Designing a minibinder against a putative pre-16S rRNA nuclease

Our target is a putative pre-16S rRNA nuclease from a Xanthomonadales bacterium, possibly just one domain of the protein.

Target sequence: MLNLTFIGIDFGLANTGVAVGQTITSTASALKTIHNQGKFNWEELDKIIQQWQPNAIVIGNPLTESGEEQETTRQVANFAKKVTSRYQLPVHLVDERFSSMLAQKEFAEARKSGNAKRKHAENLDSHAAKIILQRWLDSL

The site spans strands, helices and loops, taking in target residues near the N-terminus, the stretch from V20 to L31, and the region around W52. We approach it with a 76-residue minibinder.

Starting design: SREVERMKKLLEEIVDSDSSPEERSRKLEEQVPAVKRLSRAEREAVIEAVAKLIKKKPARSPDRQQALDKFLAAIQ

Predicted structure:
């Protein structure tokens, strides 16, 4: 069976979460959060793409509960076009409704057990990216 | 094969050691050339073994899992 590597992205203007996953494990893992300073930090994403050499990139598509577009959806679409142009890799947009809420809920539960540190709060975006990528891997 | 079994044991010892995250990652990276020199069948067996290590429960610490994920991607 061919093993494929994917990078999952939860795009945000201030912070962008990144996850990695592979088909042979069918498992996504949080990788890091890219902290942007006024504009998207392409150097950080370049390093990740070079390091992992993924076969495709999966980006969350934030639709409303009714599935309608909103401003963040257009921002994500523009980002996906730039990613496609920059890396020349397939880009898949996937429904990420409620992934950020689920990430916050899972993080809050970890804090109840006393295992979460302050830096885990900074990792919420990467955990959301993990959820996005995991859903996509499960759909294959 | 005996070479695949030795590699499986070595990889598990590295990832489960008490070394620093940086040292574990470095030691795994050092094994990439050896895995790539294996036959196709042997490399596929190592790939499958690493996938099993990643899926082992309870899950390892995040840094150990990331090191395994990176190693798995590197030995394709």
């Amino acid at each position: 069976m061919l093993n494929l590597t994917f990078i999952g992205i939860d795009f945000g203007l201030a912070n962008t979460g990144v996850a990695v996953g592979q088909t042979i494990t069918s498992t996504a893992s949080a990788l890091k959060t890219i902290h942007n300073q006024g504009k998207f930090n392409w150097e950080e994403l370049d390093k990740i793409i070079q390091q992992w050499q993924p076969n495709a990139i999966v980006i969350g598509n934030p639709l409303t509960e009714s599935g309608e577009e909103q401003e963040t959806t257009r921002q994500v679409a523009n980002f996906a076009k730039k990613v496609t142009s920059r890396y020349q890799l397939p880009v898949h947009l996937v429904d990420e409704r409620f992934s950020s809420m689920l990430a916050q809920k899972e993080f809050a539960e970890a804090r109840k057990s006393g295992n979460a540190k302050r830096k885990h709060a900074e990792n919420l975006d990467s955990h959301a990216a993990k959820i996005i990528l995991q859903r996509w891997l499960d759909s294959l | 094969s005996r070479e695949v079994e030795r590699m499986k044991k070595l990889l598990e010892e590295i990832v489960d050691s008490d070394s620093s995250p940086e040292e574990r990652s470095r030691k795994l990276e050092e094994q990439v050339p050896a895995v790539k020199r294996l036959s196709r069948a042997e490399r596929e067996a190592v790939i499958e073994a690493v996938a099993k290590l990643i899926k082992k429960k309870p899950a390892r610490s995040p840094d150990r899992q990331q090191a395994l994920d990176k190693f798995l991607a590197a030995i394709q």

At the outset, the binder's third helix rests against target I24 and T25. Its fourth helix meets target Q22, I24, S29, L31 and W52, and its last residue, Q76, reaches target N3. Every structure and outcome here is a computed prediction, untested at the bench. Each variant makes its swaps in the binder and is compared with the running best, initially the starting design.

1. Swap in L72E and A73K, and the binder ends up weaker in the prediction. Binder L72 had lain against target Q22 and I24, and A73 against target W52, but the variant cannot be placed reliably. Charging both nonpolar positions may be costly, though we cannot separate the swaps.

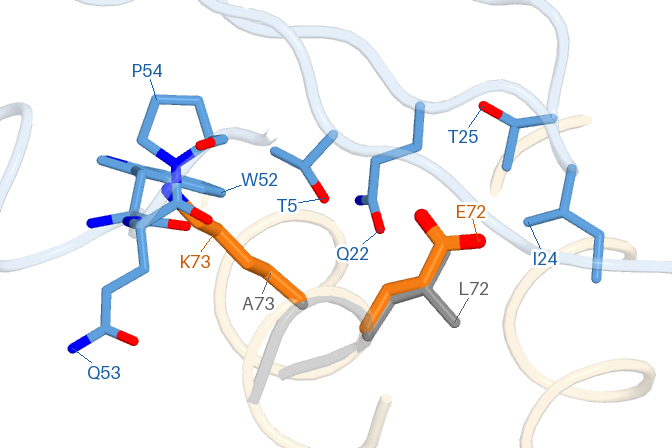
L72E and A73K overlaid on the earlier pose near target Q22, I24 and W52, with old side chains gray, new ones orange and target residues blue. These views use one predicted model apiece and draw its polar contacts as dashes; the text goes by what most predictions agree on, which may be fewer bonds.

2. Given D69M, the variant is expected to surpass the running best in binding. This fourth-helix position gives up a hydrogen bond to target S29, keeps its backbone hydrogen bond to Q22, and now lies across target V20, G21 and Q22 as well as W52. A flexible, nonpolar side chain probably suits that largely hydrophobic patch better than a charge. The pose shifts: binder I54 reaches target T27, and Q65 and Q66 hydrogen-bond to target S29, while L72 and A73 loosen their contacts. We carry M69 forward.

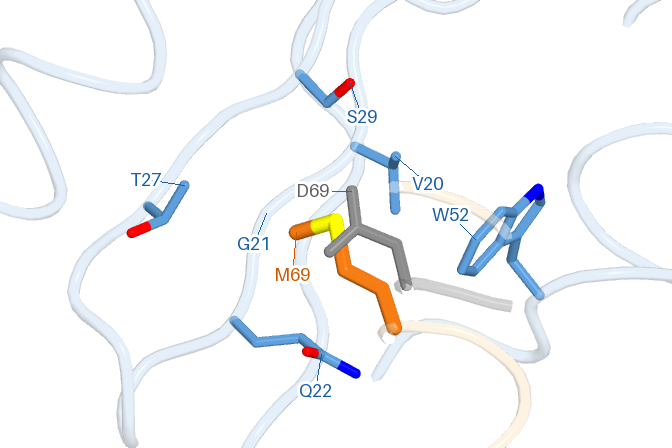
D69M beside target V20, G21, Q22, S29 and W52.

3. Relative to the running best, M69L with K70F seems to strongly disfavor complex formation. The methionine had covered the patch around target V20, and binder K70 had leaned on target Q51 and W52. No dependable pose emerges. Leucine may lack methionine's reach, but the phenylalanine could also be responsible.

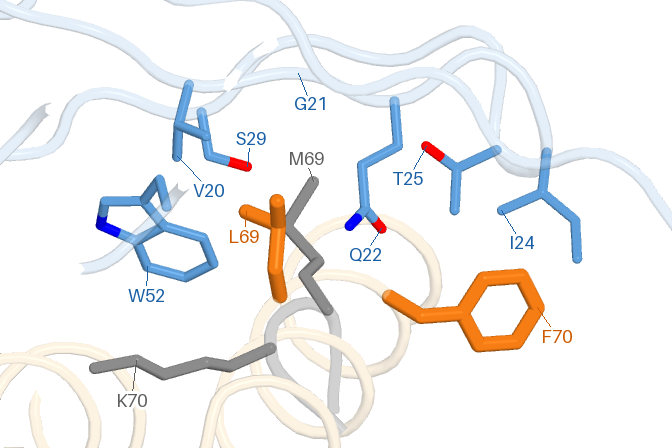
M69L and K70F near target V20, Q22 and W52.

4. With Q66H and A73K, we get a stronger predicted binder. Histidine keeps the glutamine's hydrogen bonds to target S29 and the A30 backbone, and its ring sits against target L31 and W52. Where alanine only grazed target Q22, the longer lysine hydrogen-bonds to target T5. Either could help, and both swaps join the running best.

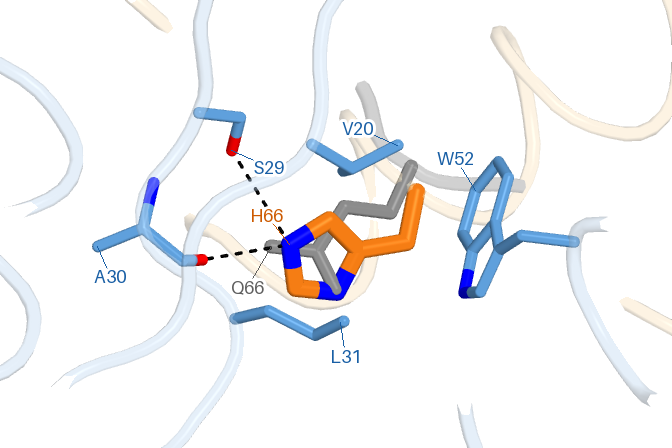
Q66H beside target S29, A30, L31 and W52.

5. Given I47N and L72I, we expect binding to fall far short of the running best. Binder I47, in the third helix, had only brushed target I24, while L72 rested on it. The model finds no convincing placement. Lost hydrophobicity at 47 or altered branching at 72 might be to blame.

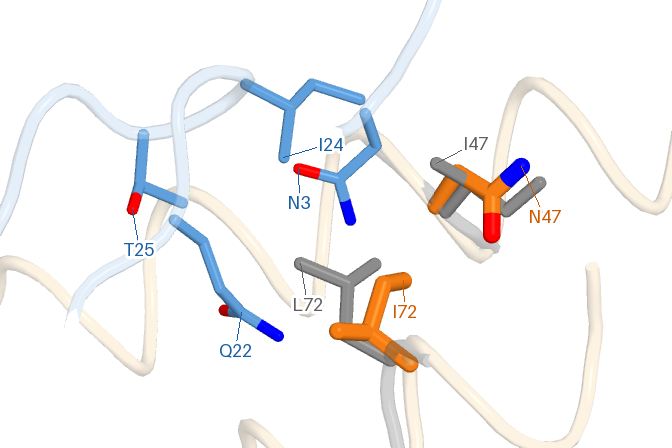
I47N and L72I overlaid on the earlier pose near target Q22 and I24.

6. P62S with K70E seems, in the model, to work heavily against the complex. Binder position 62 stays at the fringe, near target A30. The glutamate keeps the lysine's contact with target W52 and adds a hydrogen bond to Q51, while binder K73 loses its bond to target T5. These modest changes do not readily explain so large a drop.

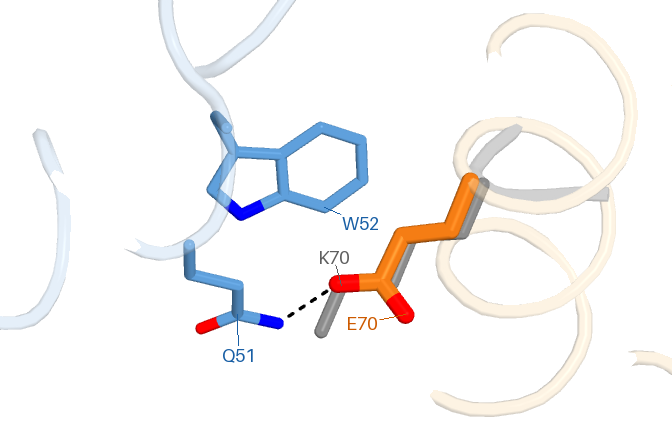
K70E beside target Q51 and W52.

7. Swap in K70E and K73F, and predicted binding ends up much weaker. Binder K70 had lain on target W52, and K73 had hydrogen-bonded to target T5, which a phenylalanine side chain cannot do. The pose is now uncertain. Both variants containing E70 fare badly, though each includes another swap.

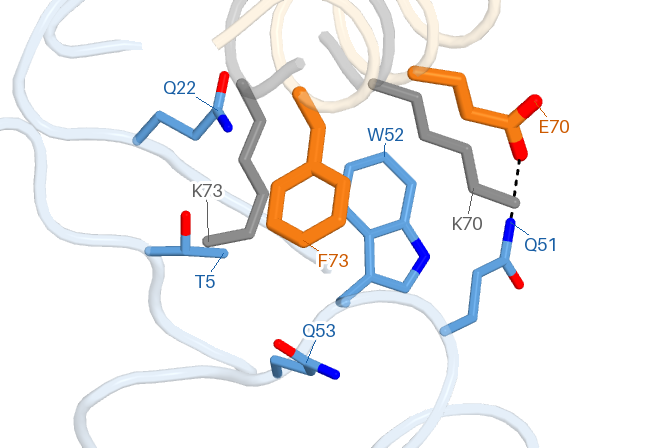
K70E and K73F near target T5, Q51 and W52.

8. Given H66Q and M69D, the variant is expected to trail the running best by a wide margin. These swaps restore the starting residues, removing the histidine from beside target L31 and the methionine from the V20 patch, and no reliable pose results. Binder K73, the only remaining change from the start, appears unable to compensate.

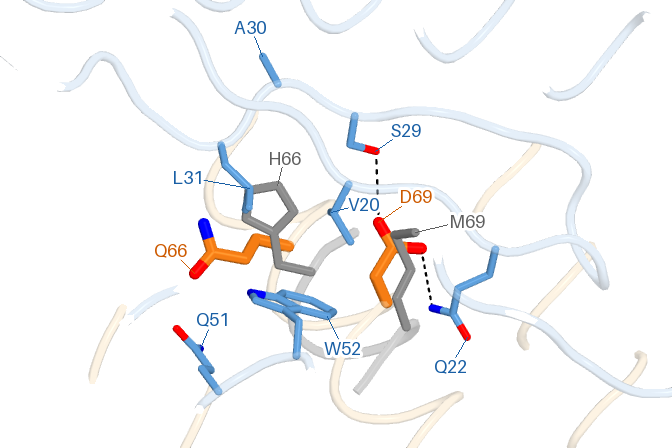
H66Q and M69D near target V20, S29, L31 and W52.

9. Relative to the running best, I47V with Q65S is predicted to disfavor the complex. Valine skims target I24 just as isoleucine did, and serine stays near target S29 but no longer reaches T27. Both side chains shrink at the edge of the interface, and such faint contacts explain little.

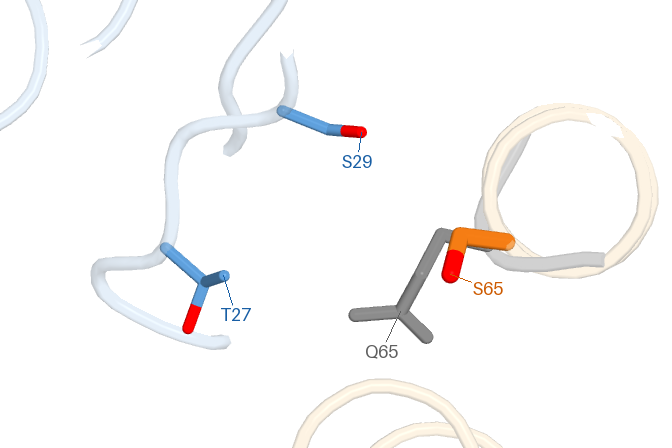
Q65S beside target T27 and S29.

10. Put in L72G and Q76W, and the modelled binder ends up far weaker, with no trustworthy pose. Glycine removes the side chain that met target I24 and may loosen the fourth helix. Tryptophan replaces the terminal glutamine that hydrogen-bonded to target N3. Either change could matter.

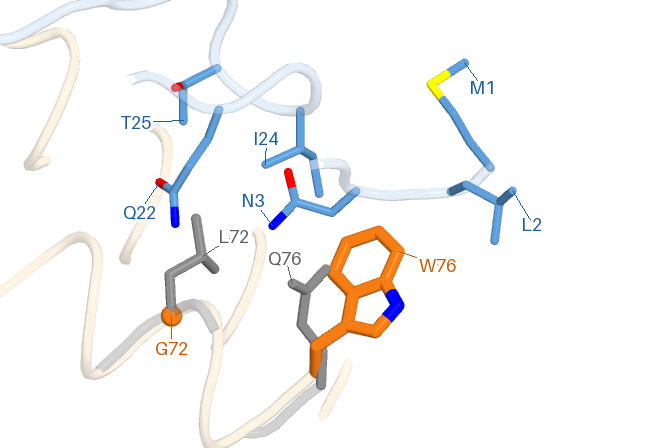
L72G and Q76W overlaid on the earlier pose near target N3 and I24.

11. With I54L and Q76N, binding is expected to fall well below the running best. Binder I54, in the third helix, had nestled against target T25 and T27, and Q76 had bonded to target N3. Both swaps preserve the chemistry, yet the pose is unresolved, suggesting that shape or reach matters at one position or both.

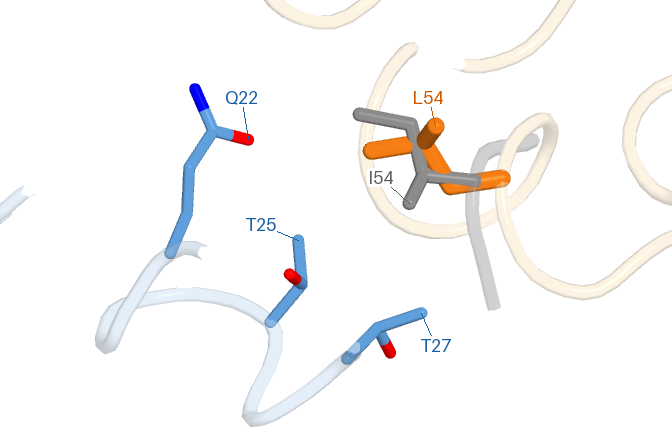
I54L overlaid on the earlier pose near target T25 and T27.

12. I54D with M69I seems to sharply disfavor the modelled complex. The aspartate hydrogen-bonds to target T25 and T27, while the isoleucine loses target G21 and the backbone bond to Q22. Elsewhere, contacts rearrange, and binder Q76 loses its hydrogen bond to target N3. New polar contacts apparently fail to make up for what is lost.

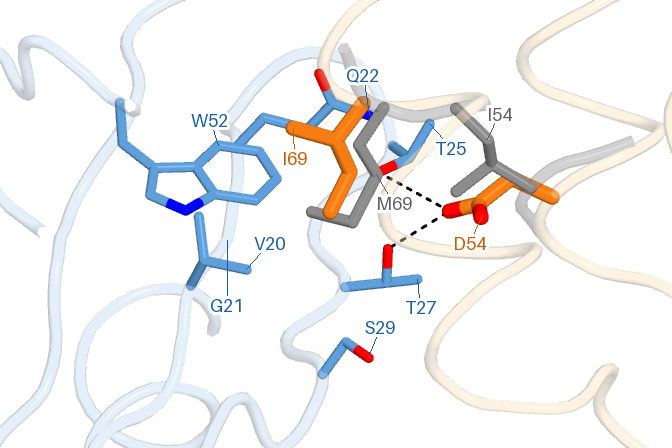
I54D and M69I beside target V20, G21, Q22, T25 and T27.

13. Swap in A51V alone, and the prediction is a much weaker binder. This third-helix alanine had only grazed target T25, yet with valine the complex cannot be modelled confidently. A branched side chain may crowd the interface or disturb the binder's own helix.

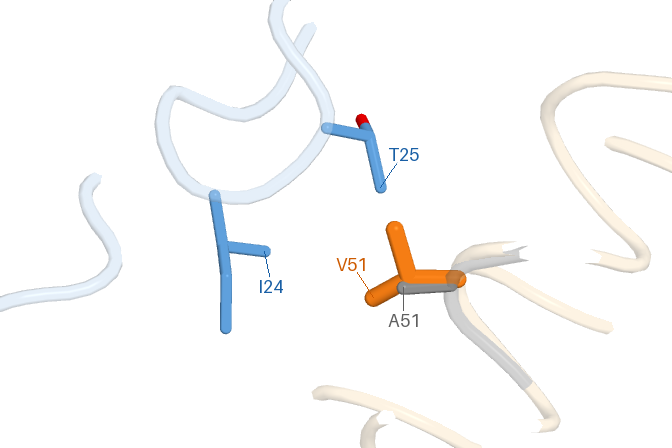
A51V overlaid on the earlier pose near target I24 and T25.

14. Given K70W and K73R, the variant is expected to outdo the running best in binding. Tryptophan keeps the contact with target W52, extends over Q51 and hydrogen-bonds to the Q51 backbone. Arginine trades the hydrogen bond to target T5 for one to the Q53 backbone, and lies against both residues. These large side chains plausibly combine broad contact with hydrogen bonding, though their shares are unknown. Binder L72 moves from target I24 to Q22, A51 settles on target I24, I54 leaves target T27, and Q76 adds a bond to the target's N3 backbone. We keep both swaps.

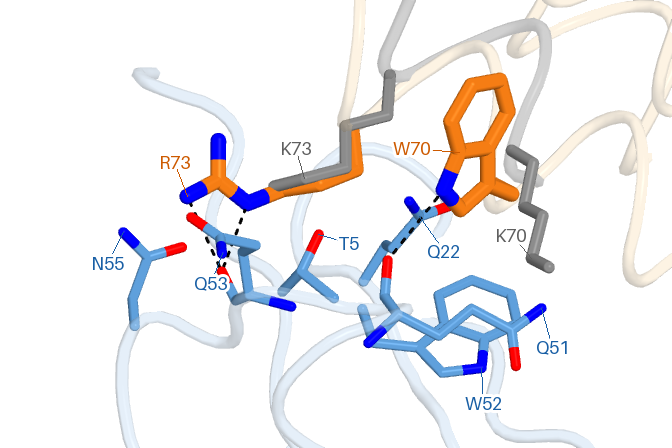
K70W and K73R beside target T5, Q51, W52 and Q53.

15. Relative to the running best, E48D with M69F is predicted to hinder complex formation severely. Binder E48 had been only marginally near target I24, whereas M69 lay among target V20, G21, Q22, S29 and W52. No credible pose appears. A rigid ring may fit poorly there, although the swap is not isolated.

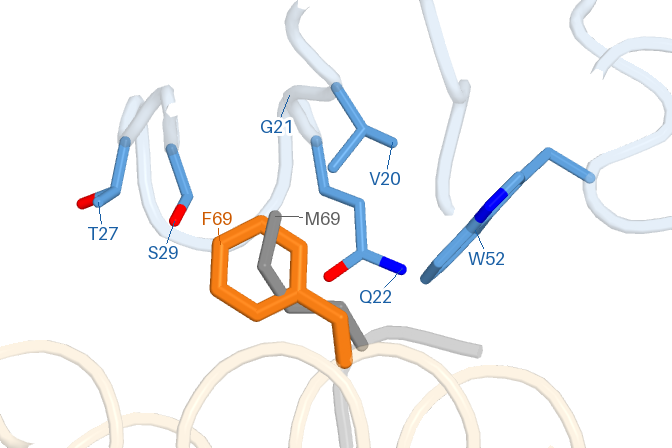
M69F near target V20, G21, Q22, S29 and W52.

16. Introduce K55Y and L72N, and computed binding ends up far weaker, again without a settled pose. Binder K55 had rested on target T25, and L72 on target Q22. Every variant replacing L72 has fared worse, which suggests leucine's shape is useful, but each also changed something else.

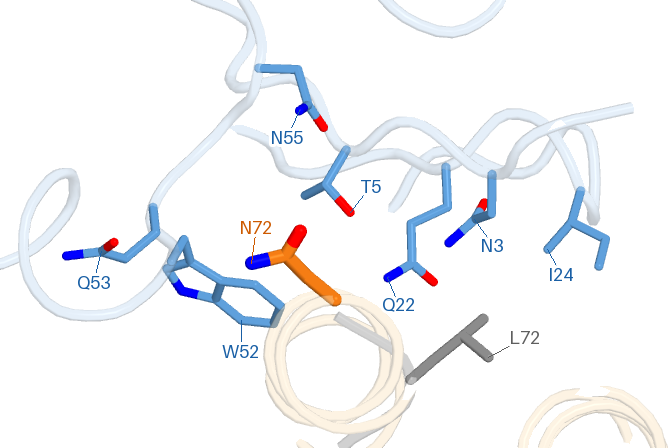
L72N overlaid on the earlier pose near target Q22 and I24.

17. Given I54F and M69R, we expect binding far below the running best. A bulky ring replaces the isoleucine at target T25, and a charge replaces the methionine over target V20 and W52. The placement is unreliable, and either mismatch might account for it.

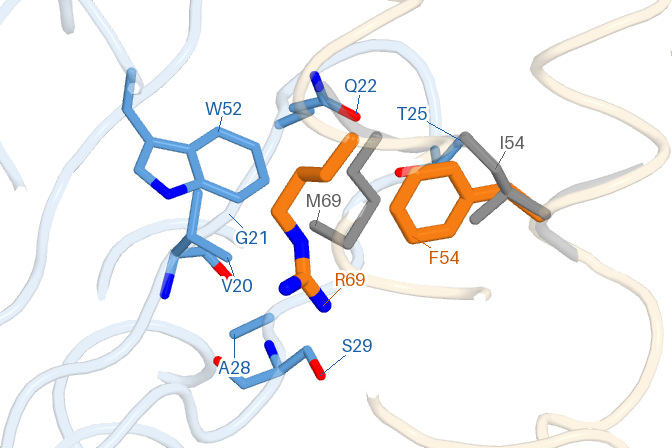
I54F and M69R overlaid on the earlier pose near target V20, T25 and W52.

18. On its own, I54R seems to strongly disfavor the predicted complex. The isoleucine had sat against target T25, and with arginine there is no clear pose. Together with the leucine, aspartate and phenylalanine variants, this suggests that binder position 54 depends on isoleucine's particular nonpolar shape.

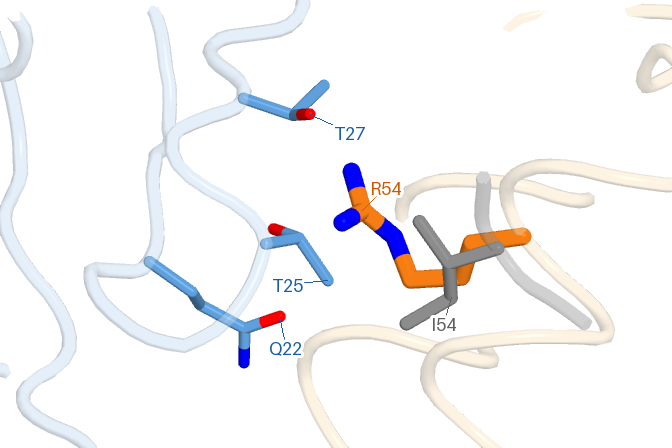
I54R overlaid on the earlier pose near target T25 and T27.

The overall best is variant 14, which differs from the start by Q66H, D69M, K70W and A73R. Its interface is modelled with confidence, and it is predicted to bind far better than the starting design.

Final design: SREVERMKKLLEEIVDSDSSPEERSRKLEEQVPAVKRLSRAEREAVIEAVAKLIKKKPARSPDRQHALMWFLRAIQ

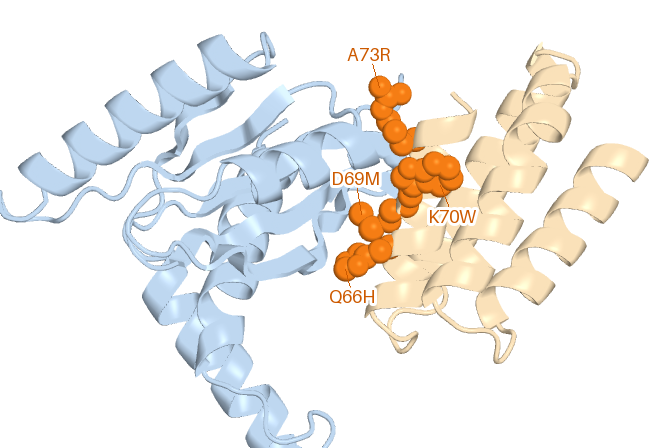
The final complex, with the target pale blue, the binder pale orange and the side chains that differ from the start as orange spheres.

So what does this target want? The predictions favor a fourth helix built around a flexible, nonpolar methionine at binder position 69, covering target V20, G21, Q22, S29 and W52. Around it, they favor side chains that offer both surface and hydrogen bonds: H66 toward target S29, A30 and L31, W70 toward target Q51 and W52, and R73 toward target T5 and Q53. Of these gains, only the methionine's was seen in isolation.

They also favor keeping the binder's small A51 by target I24, its nonpolar I54 and long K55 by target T25, L72 against target Q22, and the polar Q76 at target N3. The clearest things to avoid are valine at binder position 51 and arginine at 54. Paired swaps further caution against charged, branched or aromatic residues at 69, glutamate at 70, and replacing L72 or Q76. On this surface, neither similar chemistry nor a new hydrogen bond is enough to ensure better predicted binding.